The target was a eukaryotic phosphoglycerate mutase family protein: MNFLHRDKHADAHDQVTNAPHKAALSHELLASAASYEAMKAYEKHVQEQGHPDDHAKAKEILATLSGGFVDRMVETKGLDAIDKEKAKRQATAHTDSQLS

The starting binder was a nanobody, numbered sequentially along its chain: DVQLVESGGGVVQPGGSLRLSCVASGYISSIYVMGWYRQAPGKEREKVAHILGSSITYYADSAKGRFTISRDESKNTVYLQMNSLRPEDTAAYYCRAFDLFYDVDYWGQGTLVTVSS

Backbone model:
Amino acid sequence: MNFLHRDKHADAHDQVTNAPHKAALSHELLASAASYEAMKAYEKHVQEQGHPDDHAKAKEILATLSGGFVDRMVETKGLDAIDKEKAKRQATAHTDSQLS
Amino acid sequence: DVQLVESGGGVVQPGGSLRLSCVASGYISSIYVMGWYRQAPGKEREKVAHILGSSITYYADSAKGRFTISRDESKNTVYLQMNSLRPEDTAAYYCRAFDLFYDVDYWGQGTLVTVSS
């Protein structure tokens, strides 16, 4: 039951990934895109490695993936004013809600 | 593009130690799954260890307790510390970088480890 979450976060993902270099992006948009990409990457990781042993490990993996996506977008898009830590915290909150 | 270059292989006696290094020439962010694989003559390549980010690790049963994978993002380098080496660890060791977001694989050319008396 995640169609509405996926649609909103998938739209954010498209906006971020298609944004030109040095585009002005909000931390909310970036967090939404990072949540989408982290869930996708998580599913691929689980397919290769199996499900993590507990919920805390799953959260750690997702936080690492979403934080990494934020870092990649900030670096590759040349984003100067993004509050990376806030974007990462918001992305983690999104992915945590998906684990329930 | 990412290019990976392994180093640190060599000949050691059983019980010895080696530290393998894998230096990347391109951007490697924390979202790459970095790993070490090995291939002994006549065998298929097998995973030894991987690391996601700086601390999320996996070890094959043959490596647990003896090998440690680590990552120095500032040097764009991944290490495999191999202790208590055994003759069955003799293989070419390959570094892998896997981008989970774009499903892209990069492999090094390998470094040879020989464990013999």

All structures and binding outcomes described here were computed, not measured.

The first candidate was I31K+F101I. The binder's I31, in CDR1, lay against target G68 and R72, while F101, in CDR3, touched target E37, A41, L65 and F69. The pair came out behind the starting design in the prediction. No reliable pose emerged. A lysine near R72 may have been repelled, but its effect could not be separated from the loss of the phenyl ring.

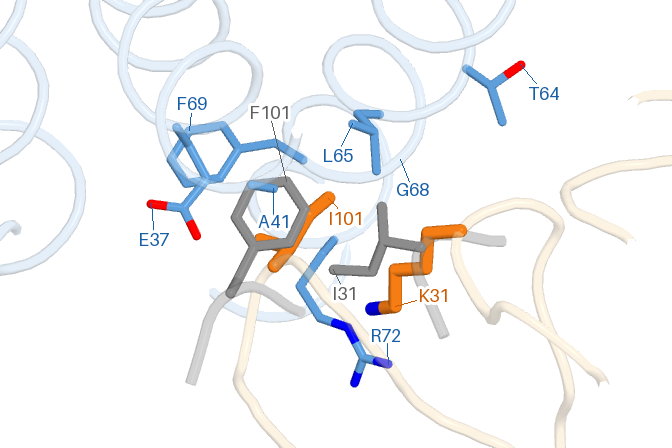
I31K+F101I near target E37, L65, F69 and R72, with old side chains in gray, new ones in orange and target residues in blue. The close-ups each come from a single predicted structure, whose polar contacts are dashed; only those that persist from model to model count as bonds in the text.

Y27R+R96Y replaced a CDR1 tyrosine resting on target E75 and a CDR3 arginine that formed a salt bridge with target E48. The calculation strongly disfavored it relative to the starting design. Its placement was uncertain, so lost ring packing and a broken ion pair remained only possible causes.

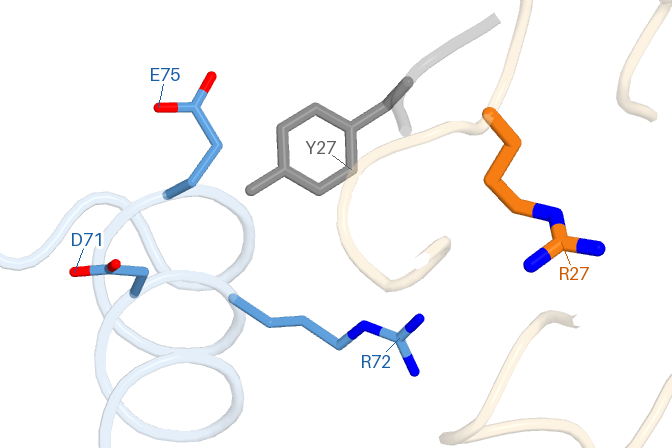
Y27R overlaid on the earlier design's pose, with target D71, R72 and E75.

L52V shortened a CDR2 leucine that sat against target T64 and L65. In the prediction it fell behind the starting design. Its contacts could not be assigned, but valine, one carbon smaller and branched nearer the backbone, probably reached the target helix less well.

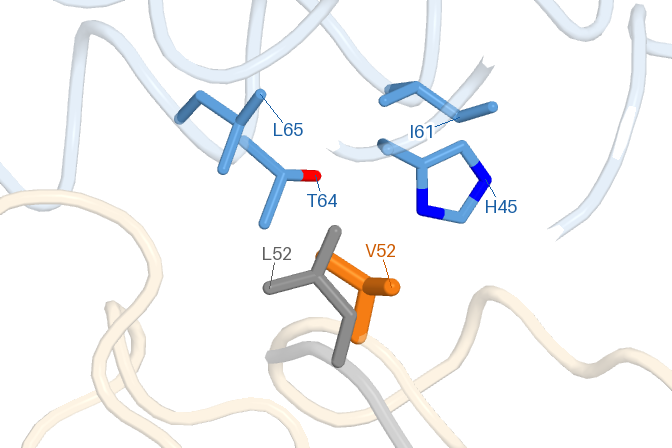
L52V with target H45, I61, T64 and L65.

I31Y+G53A+F101L put a ring where the binder met target G68 and R72, added a methyl group to a CDR2 glycine that grazed target T64, and removed the ring lying on target E37, A41, L65 and F69. This candidate was predicted to lie far behind the starting design. Crowding or lost packing may have contributed, but without a dependable pose no single substitution could be blamed.

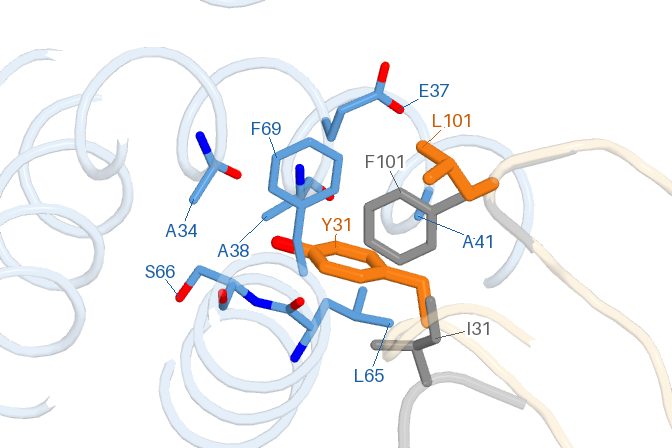
I31Y and F101L overlaid on the earlier design's pose, with target E37, A41, L65 and F69.

S29D changed a CDR1 serine that only brushed target R72. The calculation favored it, and it became the running best. D29 formed a salt bridge with R72, the likely source of the gain, since a carboxylate complements both the charge and the hydrogen-bond donors of arginine. Elsewhere, binder Y27 gained contact with target T76, while binder F101 and Y102 lost their packing against target L65 and R72, respectively.

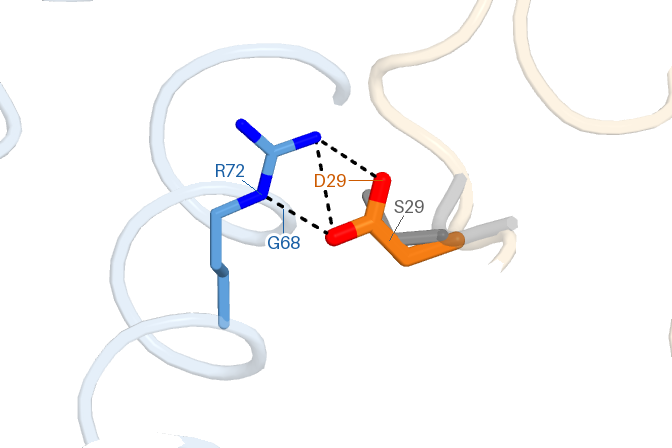
S29D with target G68 and R72.

On that background, I31L+F101V altered the isoleucine beside target G68 and R72 and the phenylalanine now touching target E37, A41 and F69. The pair came out ahead in the prediction, and both substitutions were carried forward. L31 kept the isoleucine's contacts and added target L65 and F69, whereas V101 retained only E37, and binder Y27 slipped off target E75. Leucine may have taken over hydrophobic surface vacated by the ring, though neither change was tried alone.

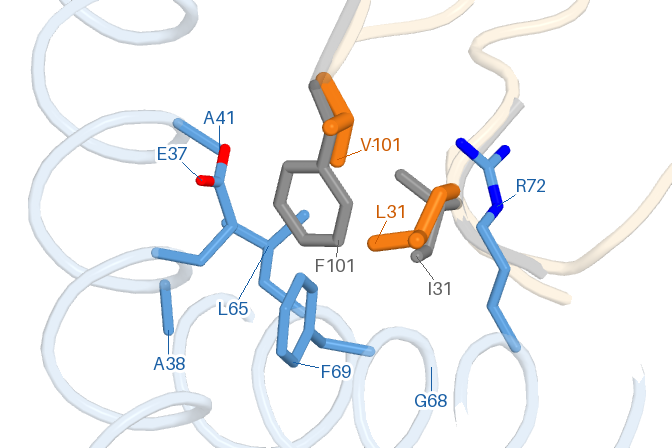
I31L+F101V with target E37, A41, L65, G68, F69 and R72.

L52S placed a small polar residue where the binder's leucine leaned on target L65. It was heavily disfavored by the calculation, and no trustworthy pose was found. Together with L52V, this suggested that the site needed a nonpolar side chain with leucine's reach.

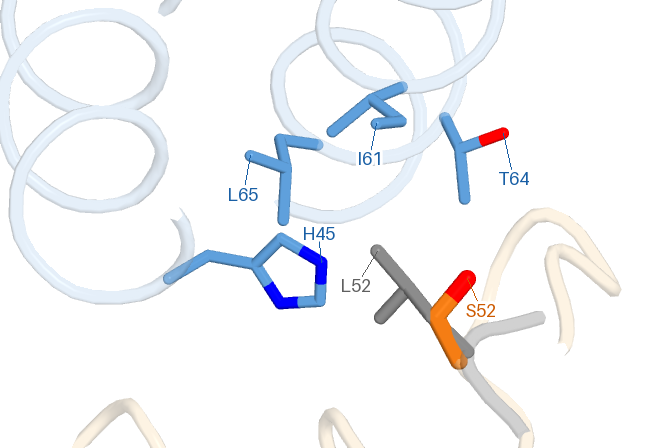
L52S overlaid on the earlier design's pose, with target H45, I61, T64 and L65.

S55T added a methyl group to a CDR2 serine that was hydrogen-bonded to target E60. The prediction put it about level with the running best, and serine was retained. Threonine made the same bond, so the hydroxyl apparently did the work and the methyl mattered little.

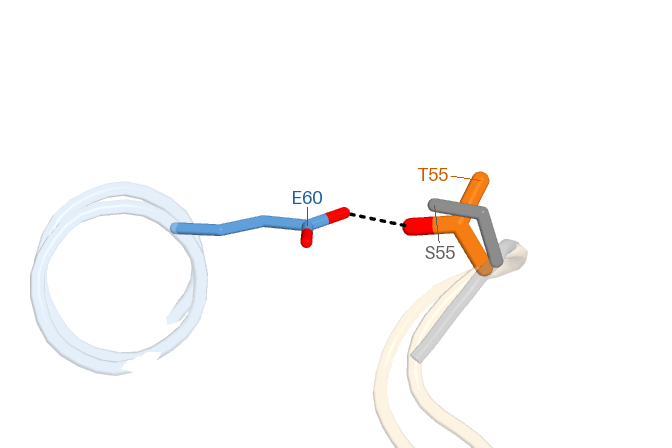
S55T with target E60.

H50E+D99G+D103T changed a CDR2 histidine lying against target Q49, along with the CDR3 aspartates that formed salt bridges with target R72 and K44, respectively. The candidate came out far behind in the prediction. Binder E50 hydrogen-bonded to Q49, but G99 merely skimmed K44, T103 found no stable partner, and the backbone of binder L100 lost its hydrogen bond to K44. The new bond probably could not repay the loss of the ion pairs, although the substitutions were not separated.

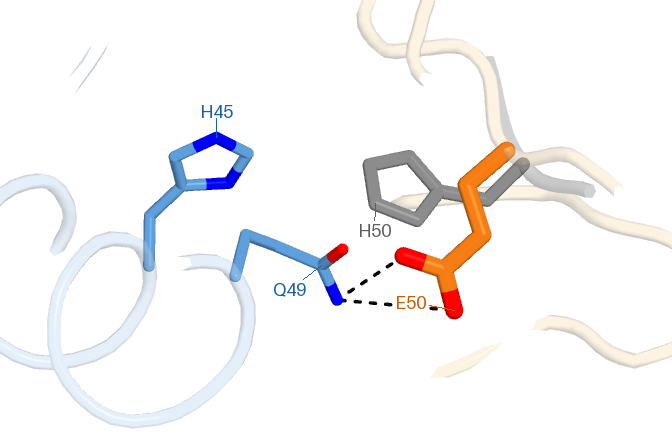
H50E with target H45 and Q49.

L31N exchanged the leucine spanning target L65, G68, F69 and R72 for an amide of similar size. Favored by the calculation, it became the new running best. N31 still lay against L65 and hydrogen-bonded to the target backbone at L65 and F69. Its neighbors also engaged: binder S30 bonded to the backbone of target T64, Y27 returned to target E75, and D29 settled against R72, although binder K47 lost a hydrogen bond to target Q49. Directional bonds to the main chain may have seated CDR1 better than nonpolar contact alone.

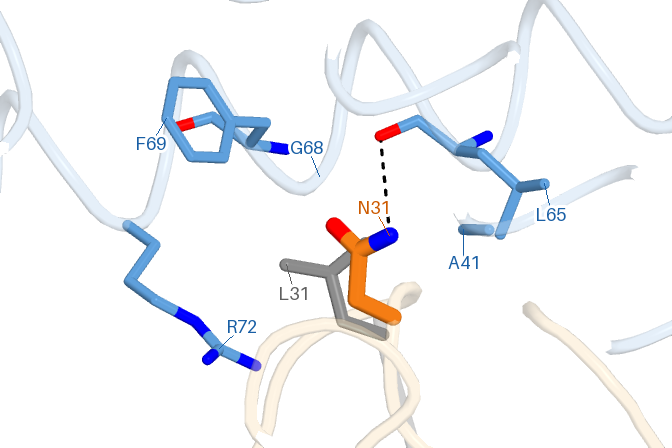
L31N with target L65, G68, F69 and R72.

V33T+R96W+Y102D involved loosely engaged binder residues. V33 had no lasting contact, R96 by now scarcely reached target E48, and Y102 grazed target R72 and M73. The prediction placed the candidate ahead, and all three substitutions were kept. D102 formed a salt bridge with R72, T33 brushed target H45 and Q49, and W96 had no steady partner on the target. Binder L52 and L100 gained packing against H45 and the V101 backbone bonded to target K44, while binder H50 lost its packing against Q49. The salt bridge was the most direct explanation, but no candidate isolated it.

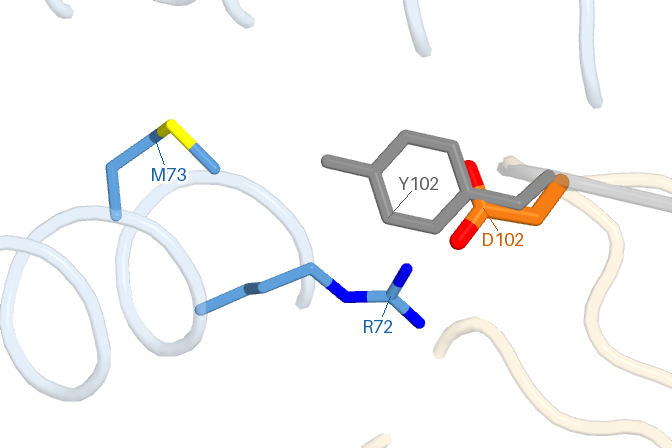
Y102D with target R72 and M73.

N31K+V101F+D102S replaced the asparagine bonded to the backbone of target L65, the valine that touched target E37 and R72 and bonded through its backbone to target K44, and the aspartate paired with R72. The calculation disfavored it by a wide margin. F101 covered target E37, A41, F69 and R72, but K31 brought a positive charge close to R72, and S102 made no persistent contact. Trading attraction for repulsion around that arginine probably outweighed the ring's broader packing.

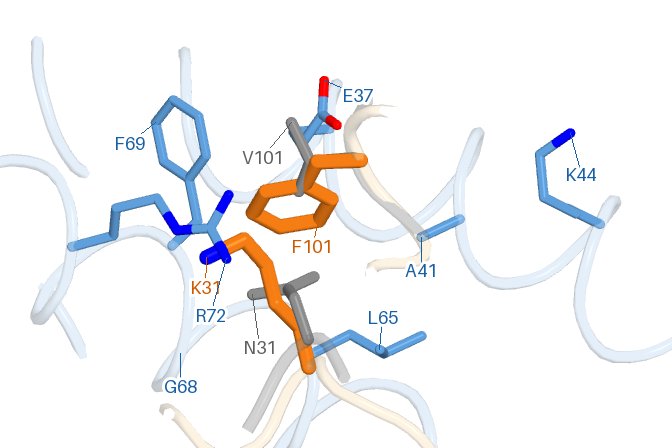
N31K and V101F with target E37, A41, K44, L65, F69 and R72.

Y58H altered a CDR2 tyrosine that hydrogen-bonded to target H45 and rested against both H45 and Q49. This single substitution left the design far behind in the prediction. H58 made only glancing contact with Q49. Binder H50 traded its hydrogen bond to Q49 for packing, L52 lost H45, and L100 lost its packing against target K44. The shorter ring apparently could not span the gap, and the tyrosine may also have steadied the surrounding contacts.

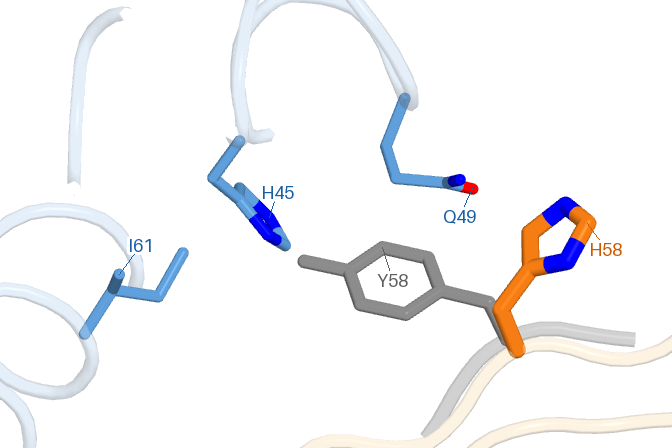
Y58H with target H45, Q49 and I61.

L52F+I56G+Y58F changed that same tyrosine, the leucine against target H45 and L65, and an isoleucine lying across target E60, I61 and T64. It was strongly disfavored by the calculation. F52 added contact with T64, but G56 only brushed target Q49, and F58 kept Q49 while losing H45. The hydrogen bonds from binder H50 to Q49 and binder S55 to E60 disappeared, as did the packing of binder L100 against H45. Removing the isoleucine side chain and the tyrosine hydroxyl plausibly loosened CDR2, though the bulkier F52 may have contributed.

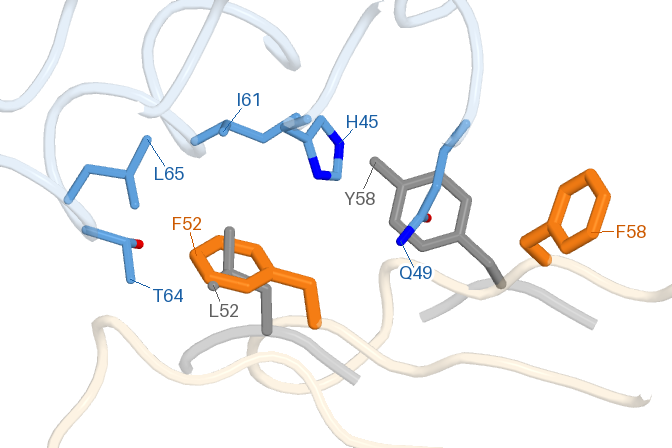
L52F and Y58F with target H45, Q49, I61, T64 and L65.

D29V put a nonpolar residue in place of the aspartate that lay against target R72 and paired with its charge. The prediction put it far behind the running best. V29 hardly reached R72. Binder Y27 lost its hydrogen bond to the R72 backbone and its contact with target E75, and binder N31 lost its bond to the backbone of target L65. The salt bridge therefore seemed to hold much of CDR1 in position.

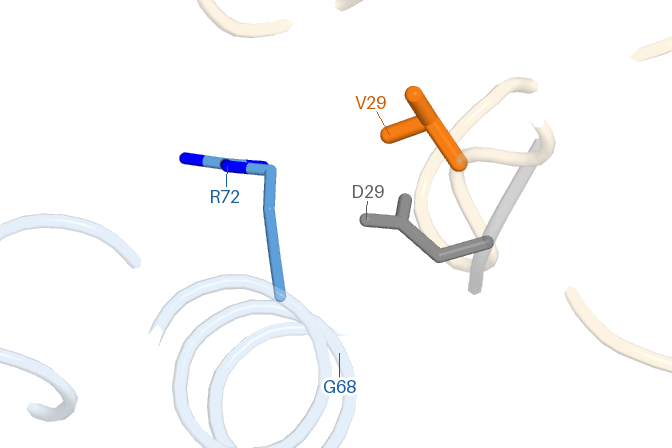
D29V with target G68 and R72.

D29S+L52F+L100I changed the same aspartate at target R72, the CDR2 leucine at target H45 and L65, and a CDR3 leucine that touched target A41, K44 and H45 and bonded to K44 through its backbone. The calculation weighed heavily against it. F52 spread onto target I61 and T64, I100 kept the leucine's packing partners, and binder I56 reached target K57. However, S29 only grazed R72, binder Y27 lost its hold on that arginine, and the backbone bonds from binder positions 100 and 101 to K44 were gone. The missing salt bridge was a likely cause, in line with S29D and D29V, although the other substitutions may have added to the cost.

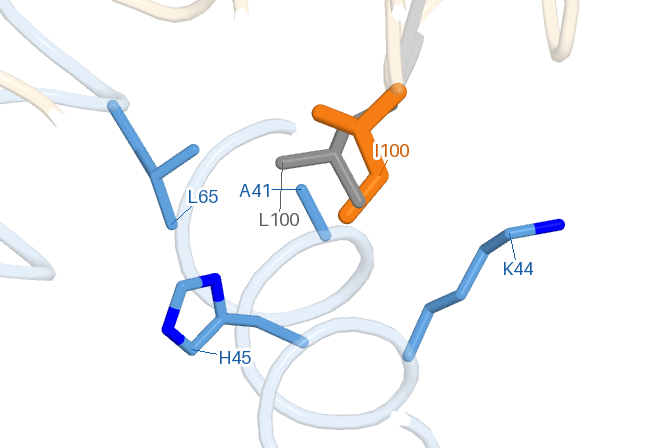
L100I with target A41, K44, H45 and L65.

The best design overall carried S29D+I31N+V33T+R96W+F101V+Y102D. It came out far ahead of the starting nanobody in the prediction, with a confidently modelled interface.

Its sequence was: DVQLVESGGGVVQPGGSLRLSCVASGYIDSNYTMGWYRQAPGKEREKVAHILGSSITYYADSAKGRFTISRDESKNTVYLQMNSLRPEDTAAYYCWAFDLVDDVDYWGQGTLVTVSS

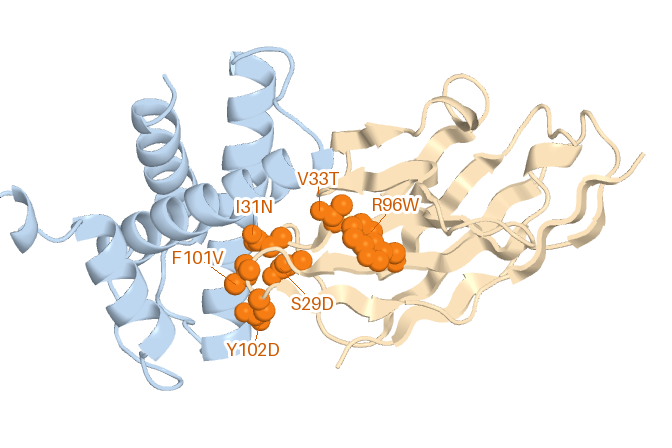
The whole final complex, with the target in pale blue, the binder in pale orange and the side chains that differ from the start as orange spheres.

On this helical face of the target, the predictions favored acidic side chains facing the basic residues. Binder D29, D99 and D102 gathered around target R72, and binder D103 paired with target K44. The evidence was clearest for D29, which was tested alone. Beside it, Y27 lay against target R72 and E75, and position 31 did best with a neutral amide able to bond to the target backbone at L65.

In CDR2, the calculation favored leucine at 52, against target H45 and L65, and tyrosine at 58, reaching target H45 and Q49. Binder I56 supplied nonpolar contact, H50 bonded to Q49, and either serine or threonine at 55 offered target E60 a hydroxyl. In CDR3, L100 and V101 combined aliphatic packing with backbone bonds to target K44, though neither was varied alone.

The predictions argued against removing the charge at binder position 29 or shortening the side chains at 52 and 58. Less directly, since these changes came only in combinations, they disfavored lysine at 31, phenylalanine at 52, glycine at 56 and loss of the CDR3 aspartates. Broader aromatic contact did not rescue any candidate that gave up salt bridges or hydrogen bonds.